The target was nicotinamide-nucleotide amidase from Micrococcaceae.

Target sequence: MSTGPSTAELVASLIERGLSLATAESLTGGAVATELVGVPGVSATFQGGVVAYQNSVKASVLGVSEELLERVGSVDGEVAVQMALGVCRITGANVGLATTGAAGPEAHDGKAVGTVFLAVALNGVAQYREYHFDGDREAIRAQARHSALSLLADVVNSSQQTFGKQPGTKQFDR

Starting minibinder: DEEEEERRRLEREFYDEFFQELLRRARERYERGEEVETPDPIQILAADEDDGGPYEISLETYEEWYEEFKEEFLERERRRRQ

The two are predicted to dock like this:
């Protein structure tokens, strides 16, 4: 059982604060967005999102650094940060929520199965958290979805916190 | 910095228009039953409660639409500055 707010409560908080949200999903495959759109009235905050399984899509659409992707692969905290910042740029959202990780069945990009990075960008300031989930692919993806929404709720409910600047995404004229 | 603020404003305007156009075109392809035959699809996630999404397009399609729209946008901006 989650001890944090429900998805409906999270959506209500975003709307009350005048924040807009977008998602950039990899391993979760759109499941975070699916849970969000299940809340009536979510279009008042949720702007949409992008599912980017391949590094080329992360780079071309979300503006993740190609050099970074070549060096560390897609399962990385800074990649998650750049995905979150990139989707904010594309959609105009104040808040970006990103997921990337190794859902299995095999290790990916030098990371063990279950290694997941989740990132939240709020008004151009981003952070990430590293998770290690147990279970099969579906269990890992479900845990990632739940933890992504929980992380977002933490950031939204902490009105006094200001996250430090994170490395940015590609600029418009790239 | 005045130039930096102007660049950010133009970038915001561009993406506001482009993202809506991207959603519109992707939805139209889905409604026509067009298949996306690529190992690397991009899924565009719509915010509408009644929307059936996600909508898939190829990276090549995304890049074509982006460049086409960017060219049109820049031409419009040049006319506006005159």
């Amino acid at each position: 059982m989650s001890t944090g707010p429900s998805t409906a409560e999270l959506v209500a908080s975003l709307i009350e604060r005048g924040l807009s949200l977008a998602t950039a999903e990899s391993l979760t495959g759109g499941a975070v967005a699916t849970e969000l759109v299940g809340v009536p009235g979510v279009s008042a905050t949720f702007q949409g999102g992008v599912v980017a399984y391949q590094n080329s899509v992360k780079a071309s659409v979300l503006g993740v650094s190609e050099e970074l992707l070549e060096r560390v692969g897609s399962v990385d905290g800074e990649v998650a940060v750049q995905m979150a910042l990139g989707v904010c740029r594309i959609t105009g959202a104040n808040v970006g929520l990103a997921t990337t990780g190794a859902a299995g069945p095999e290790a990916h990009d030098g990371k063990a199965v279950g290694t997941v990075f989740l990132a939240v960008a709020l008004n151009g300031v981003a952070q990430y958290r590293e998770y290690h989930f147990d279970g099969d692919r579906e269990a890992i993806r479900a845990q990632a979805r739940h933890s992504a929404l929980s992380l977002l709720a933490d950031v939204v409910n902490s009105s006094q916190q200001t996250f430090g600047k994170q490395p940015g995404t590609k600029q418009f004229d790239r | 910095d005045e130039e930096e603020e102007e660049r950010r404003r133009l970038e915001r305007e561009f993406y506001d228009e482009f993202f809506q156009e991207l959603l519109r075109r992707a939805r139209e392809r889905y409604e026509r039953g067009e298949e996306v035959e690529t190992p690397d699809p991009i899924q565009i996630l719509a915010a509408d409660e009644d929307d059936g999404g996600p909508y898939e397009i190829s990276l090549e399609t995304y890049e074509e639409w982006y460049e086409e729209f960017k060219e049109e946008f820049l031409e419009r901006e040049r006319r506006r500055r005159q």

All structures and binding outcomes here were computed rather than measured.

## Trial 1

E49I was classed as strongly affinity-reducing in the prediction, and the starting design remained the reference. The binder's loop residue E49 had rested on target P40 and hydrogen-bonded to the backbone of target G41 and V42. The variant could not be placed reliably, perhaps because a branched, greasy side chain suited this loop poorly.

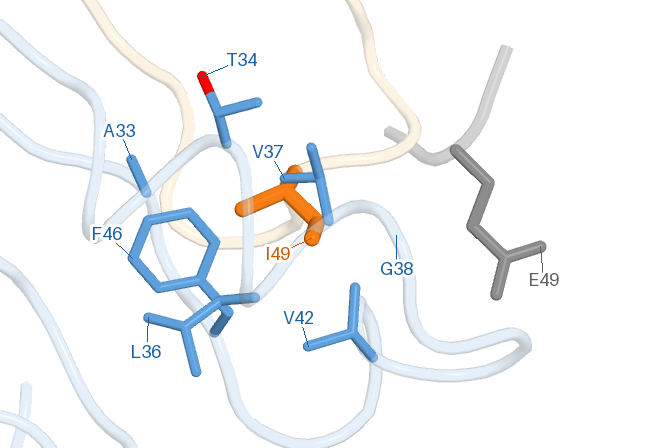
E49I overlaid on the earlier pose near target V37 and V42, with the old side chain gray, the new one orange and target residues blue. Throughout, dashed lines are the polar contacts of just the one model drawn; the text counts only contacts that most of the models share.

## Trial 2

The E11I+F19I+Y62F variant was predicted to bind far less tightly than the reference. In the binder's first helix, E11 had hydrogen-bonded to the target's F172 backbone and F19 had covered target I90 and T91, while Y62 in the second helix met target V61. No dependable pose emerged, and no single mutation could be blamed.

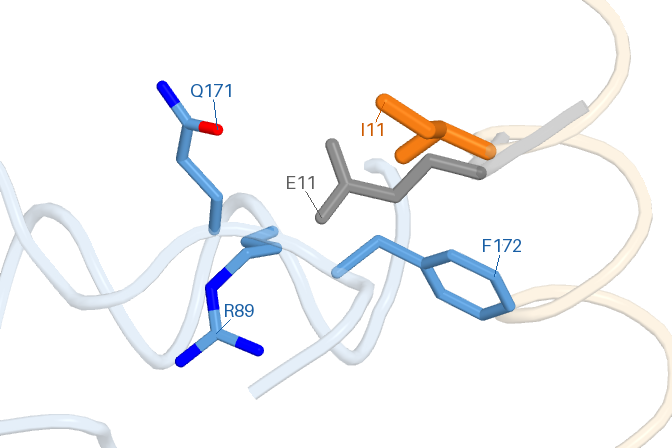
E11I overlaid on the earlier pose near target R89 and F172.

## Trial 3

The expected effect of E11Q was weaker binding. It removed the charge from the binder's partner for the target F172 backbone, and the pose became uncertain. Glutamine can still hydrogen-bond, so that contact did not explain the decline.

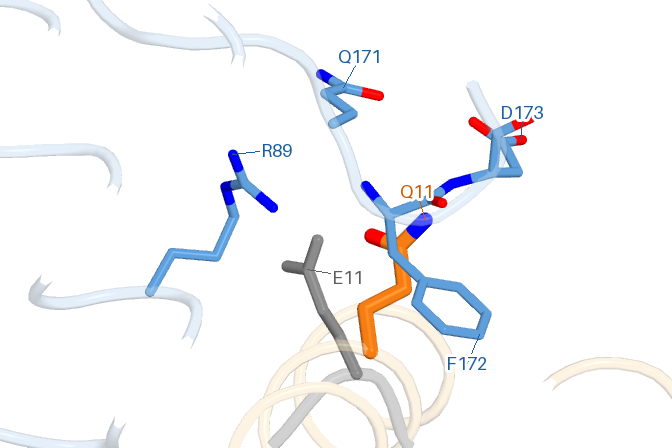
E11Q overlaid on the earlier pose near target R89, F172 and D173.

## Trial 4

Introducing P39S+E63M+K70R sharply decreased predicted affinity. Binder E63, in the second helix, had hydrogen-bonded to target S60, while P39 only grazed target Q54 and K70 only grazed target F172 and D173. The variant had no trustworthy placement. Losing the polar contact or loosening the proline-containing loop could each have contributed.

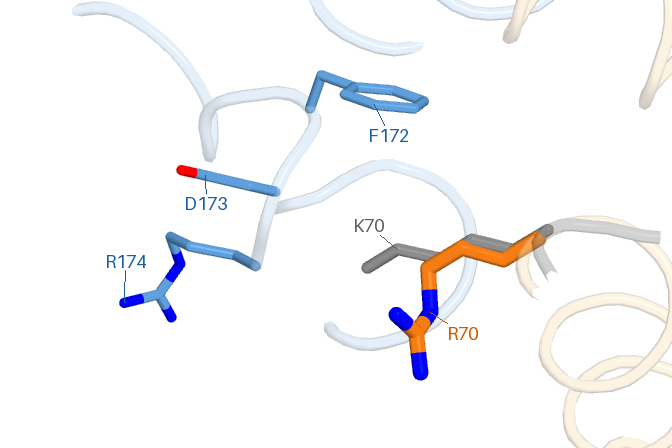
K70R overlaid on the earlier pose near target F172, D173 and R174.

## Trial 5

With A47P, modelled association was strongly favored over the reference, and the mutation was carried forward. The binder's loop alanine had lain against target F46 and Q47, and proline also reached G48. Nearby, binder L45 gained target V50, although binder R12 lost its hydrogen bond to the target R89 backbone. Proline probably both added nonpolar surface and stiffened the loop following the binder's strand.

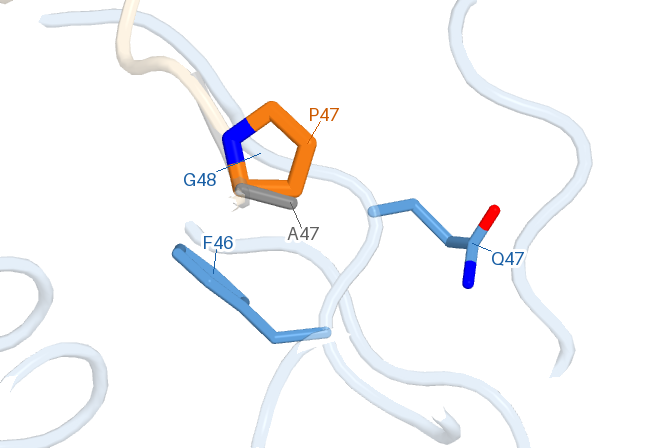
A47P beside target F46, Q47 and G48.

## Trial 6

I44L was a neutral change for predicted binding and was not kept. Either side chain at this strand position only brushed target G49 and V50. Binder Y15 gained a hydrogen bond to target R89 and binder P47 reached target S43, but the L45 contact with target V50 and the P47 contact with target G48 disappeared, apparently an even trade.

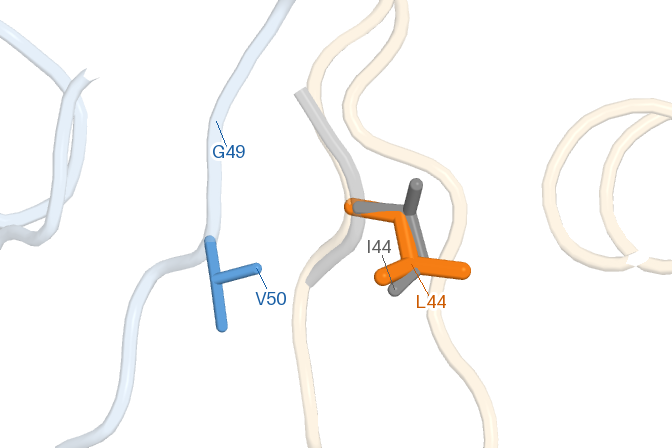
I44L beside target G49 and V50.

## Trial 7

I42M+L45Q+L59Y fell into the strongly affinity-reducing class by computation, with no settled pose. On the binder's strand, I42 had contacted target V57 and V61, and L45 had covered target A33 and G49 through V51. Helical L59 had leaned on target S56 and S60. Polar glutamine seemed a poor match for the nonpolar patch under L45, though its effect was not isolated.

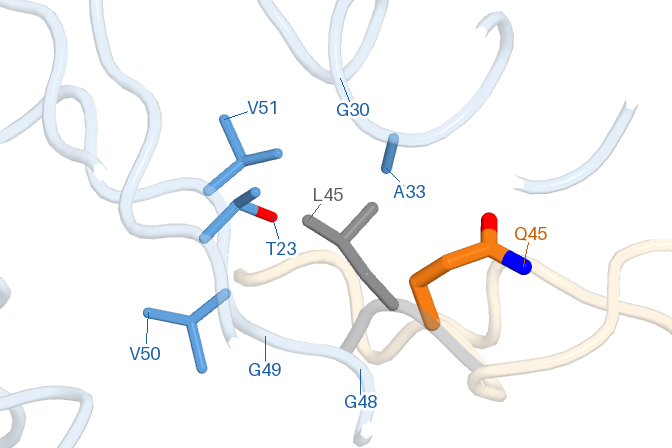
L45Q overlaid on the earlier pose near target A33, G49, V50 and V51.

## Trial 8

The A46Q variant was predicted to bind less tightly than the reference. The binder's loop alanine had skimmed target V37, F46 and G48, whereas glutamine skimmed only V37, and binder L59 lost target S60. A small residue may have let this loop sit closer.

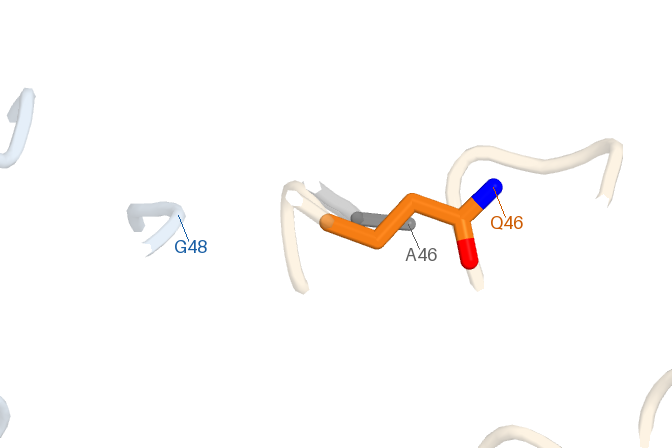
A46Q beside target G48.

## Trial 9

The computed effect of E11D+L59I+Y62L was much weaker binding, in a different pose. Binder D11 formed a salt bridge with target R89, which E11 had scarcely reached. However, binder position 59 left target S56 and S60 for a glancing contact with R17, and position 62 left target V61 for N123 and V125. The salt bridge apparently did not compensate for the displaced second helix.

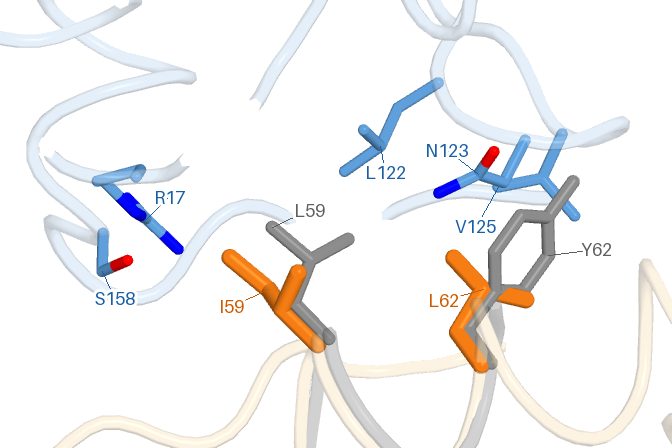
L59I+Y62L near target R17, N123 and V125, with the old binder overlaid on the new pose.

## Trial 10

Introducing Q43M+A46M+L59F greatly decreased predicted affinity and left the placement unresolved. Binder Q43 had paired backbone to backbone with target V51, which methionine could in principle also do. Extra bulk at binder position 46, near target G48, or at 59, against target S56 and S60, may have interfered.

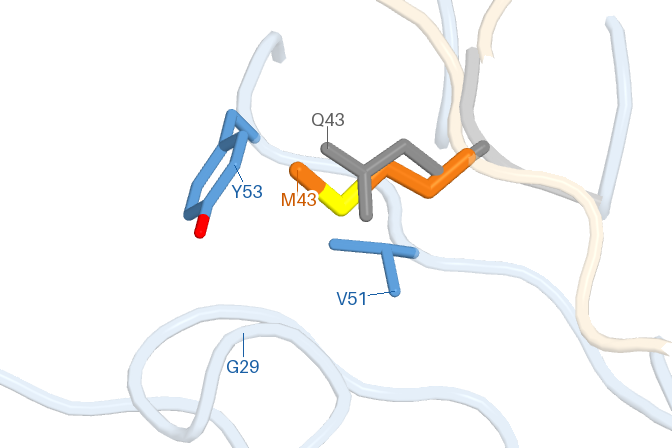
Q43M beside target G29, V51 and Y53.

## Trial 11

For D40T+I42L+L59V, modelled association was disfavored relative to the reference. Binder loop position 40 stayed peripheral near target Q54, and L42 added target V50 to V57 and V61. The shorter V59 exchanged target S56 and S60 for V57, a possible cost that could not be separated from the other mutations.

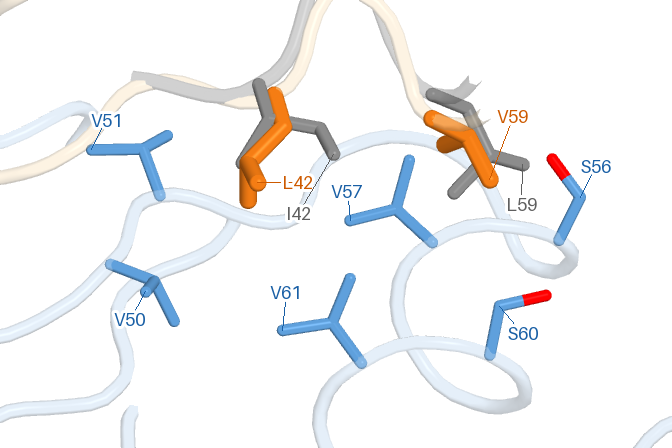
I42L+L59V among target V50, S56, V57, S60 and V61.

## Trial 12

Q43R+L45G+L59V was a large setback for predicted binding, yielding no credible pose. Binder Q43 and L45 had paired with the backbone of target V51 and G49, and L59 had met target S56 and S60. Glycine removed the side chain covering target A33 and may have loosened the strand, although it was not tested alone.

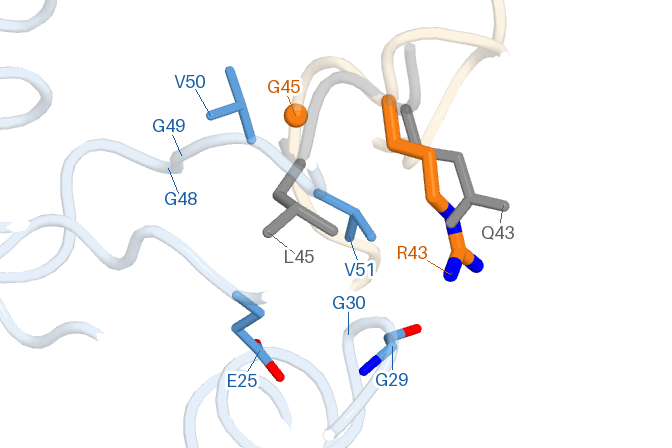
Q43R+L45G overlaid on the earlier pose near target G29, G49, V50 and V51.

## Trial 13

Y62F was classed as affinity-reducing in the prediction. The binder's ring stayed on target V61 and added I90, which binder F18 also reached. These gains did not explain why removing the hydroxyl was unfavorable.

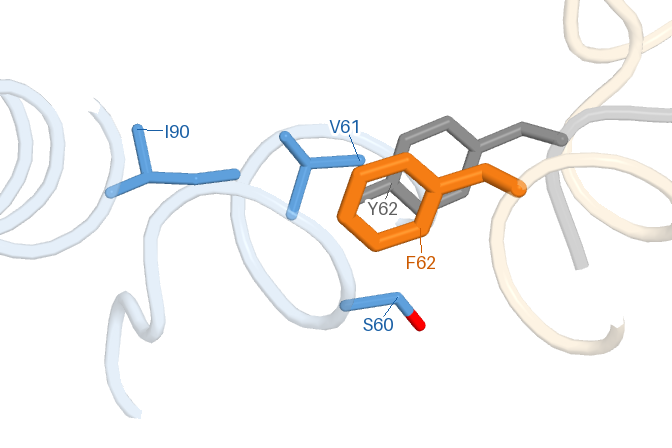
Y62F beside target S60, V61 and I90.

## Trial 14

The Q43P variant was predicted to bind far less tightly than the reference, and could not be positioned reliably. Binder Q43 had lain against target V51 and hydrogen-bonded to it through the backbone. Proline lacks an amide hydrogen and distorts strands, so it probably disrupted that pairing.

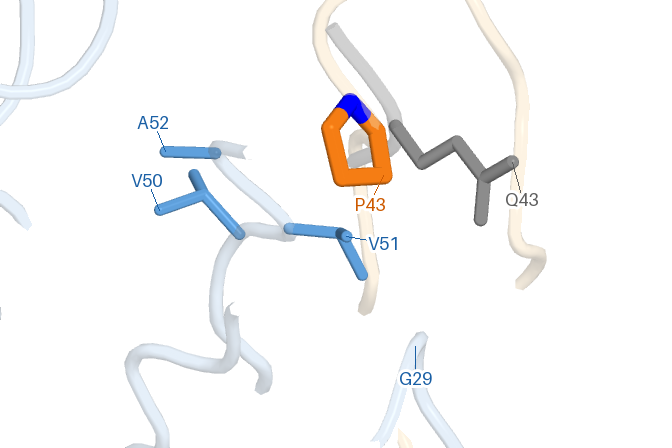
Q43P overlaid on the earlier pose near target V50, V51 and A52.

## Trial 15

The expected effect of D16R was stronger binding, and it joined A47P in the reference. In the binder's first helix, aspartate had grazed target T91 and G92, and arginine grazed only T91. Neighboring binder F19 gained target G49, suggesting an indirect benefit.

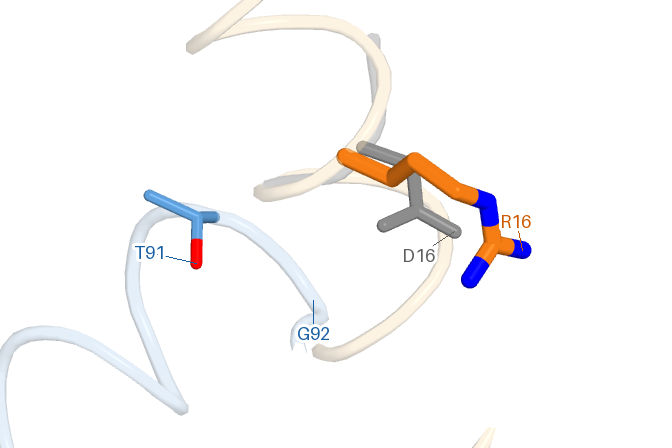
D16R beside target T91 and G92.

## Trial 16

Introducing F19W+L45M+E49S increased predicted affinity, and all three mutations were kept. Binder F19 had contacted target G49 and T91. Tryptophan added target G48, V50 and I90, and its ring NH could account for a new hydrogen bond to the target Q47 backbone. Binder M45 preserved the backbone pairing with target G49 and exchanged target V50 for G30. Binder S49 gave up the glutamate's contact with target V37 and found no lasting partner. Tryptophan's wider coverage was a plausible contributor, but no variant isolated it.

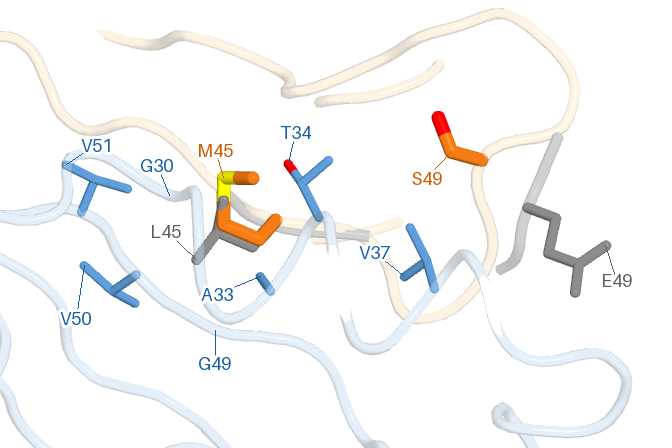
L45M+E49S near target G30, A33, V37, G49 and V51.

## Trial 17

With R16D, modelled association was on par with the reference, so arginine stayed. Binder R16 by then had no persistent target contact. Aspartate brushed target T91 and G92, and binder W19 lost target G49. The earlier benefit of arginine therefore appeared to depend on its surroundings.

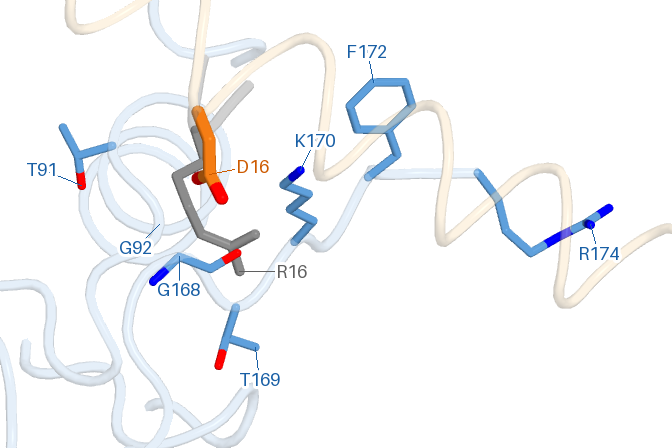
R16D with target T91, G92 and F172.

## Final design

The best design came from trial 16 and carried D16R+F19W+L45M+A47P+E49S. It had a confidently modelled interface and was predicted to bind far better than the start.

Final sequence: DEEEEERRRLEREFYREFWQELLRRARERYERGEEVETPDPIQIMAPDSDDGGPYEISLETYEEWYEEFKEEFLERERRRRQ

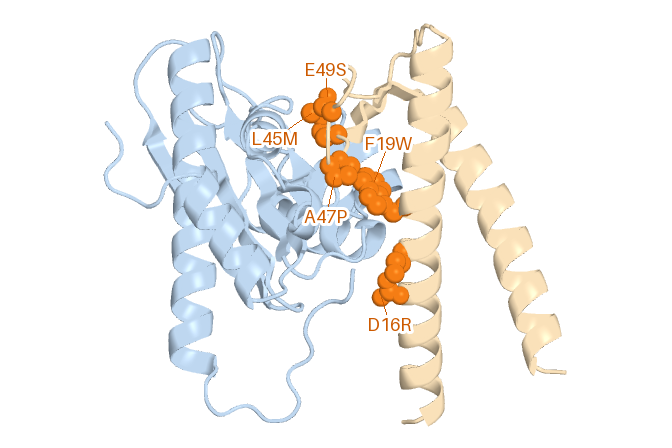
The final complex, with the target pale blue, the binder pale orange and side chains that differ from the start as orange spheres.

## What the target wants

The predictions favored a binder strand whose positions 43 and 45 paired with the backbone of target V51 and G49. Nonpolar side chains flanked that pairing, with isoleucine at 42 against target V57 and V61, and leucine or methionine at 45 over target A33. The following loop fared best with a small residue at 46 and proline at 47, against target F46 through G48.

The binder's helices supplied the aromatics: Y15 on target R89 and I90, W19 spanning target Q47 through V50 plus I90 and T91, and Y62 on target V61. Binder L59 lay on target S56 and S60, and loop residue D40 hydrogen-bonded to S56.

The predictions disfavored proline at binder position 43, glutamine at 11 or 46, isoleucine at 49 and phenylalanine at 62. Glycine or glutamine at 45, and every replacement of L59, also accompanied losses, though only in combinations.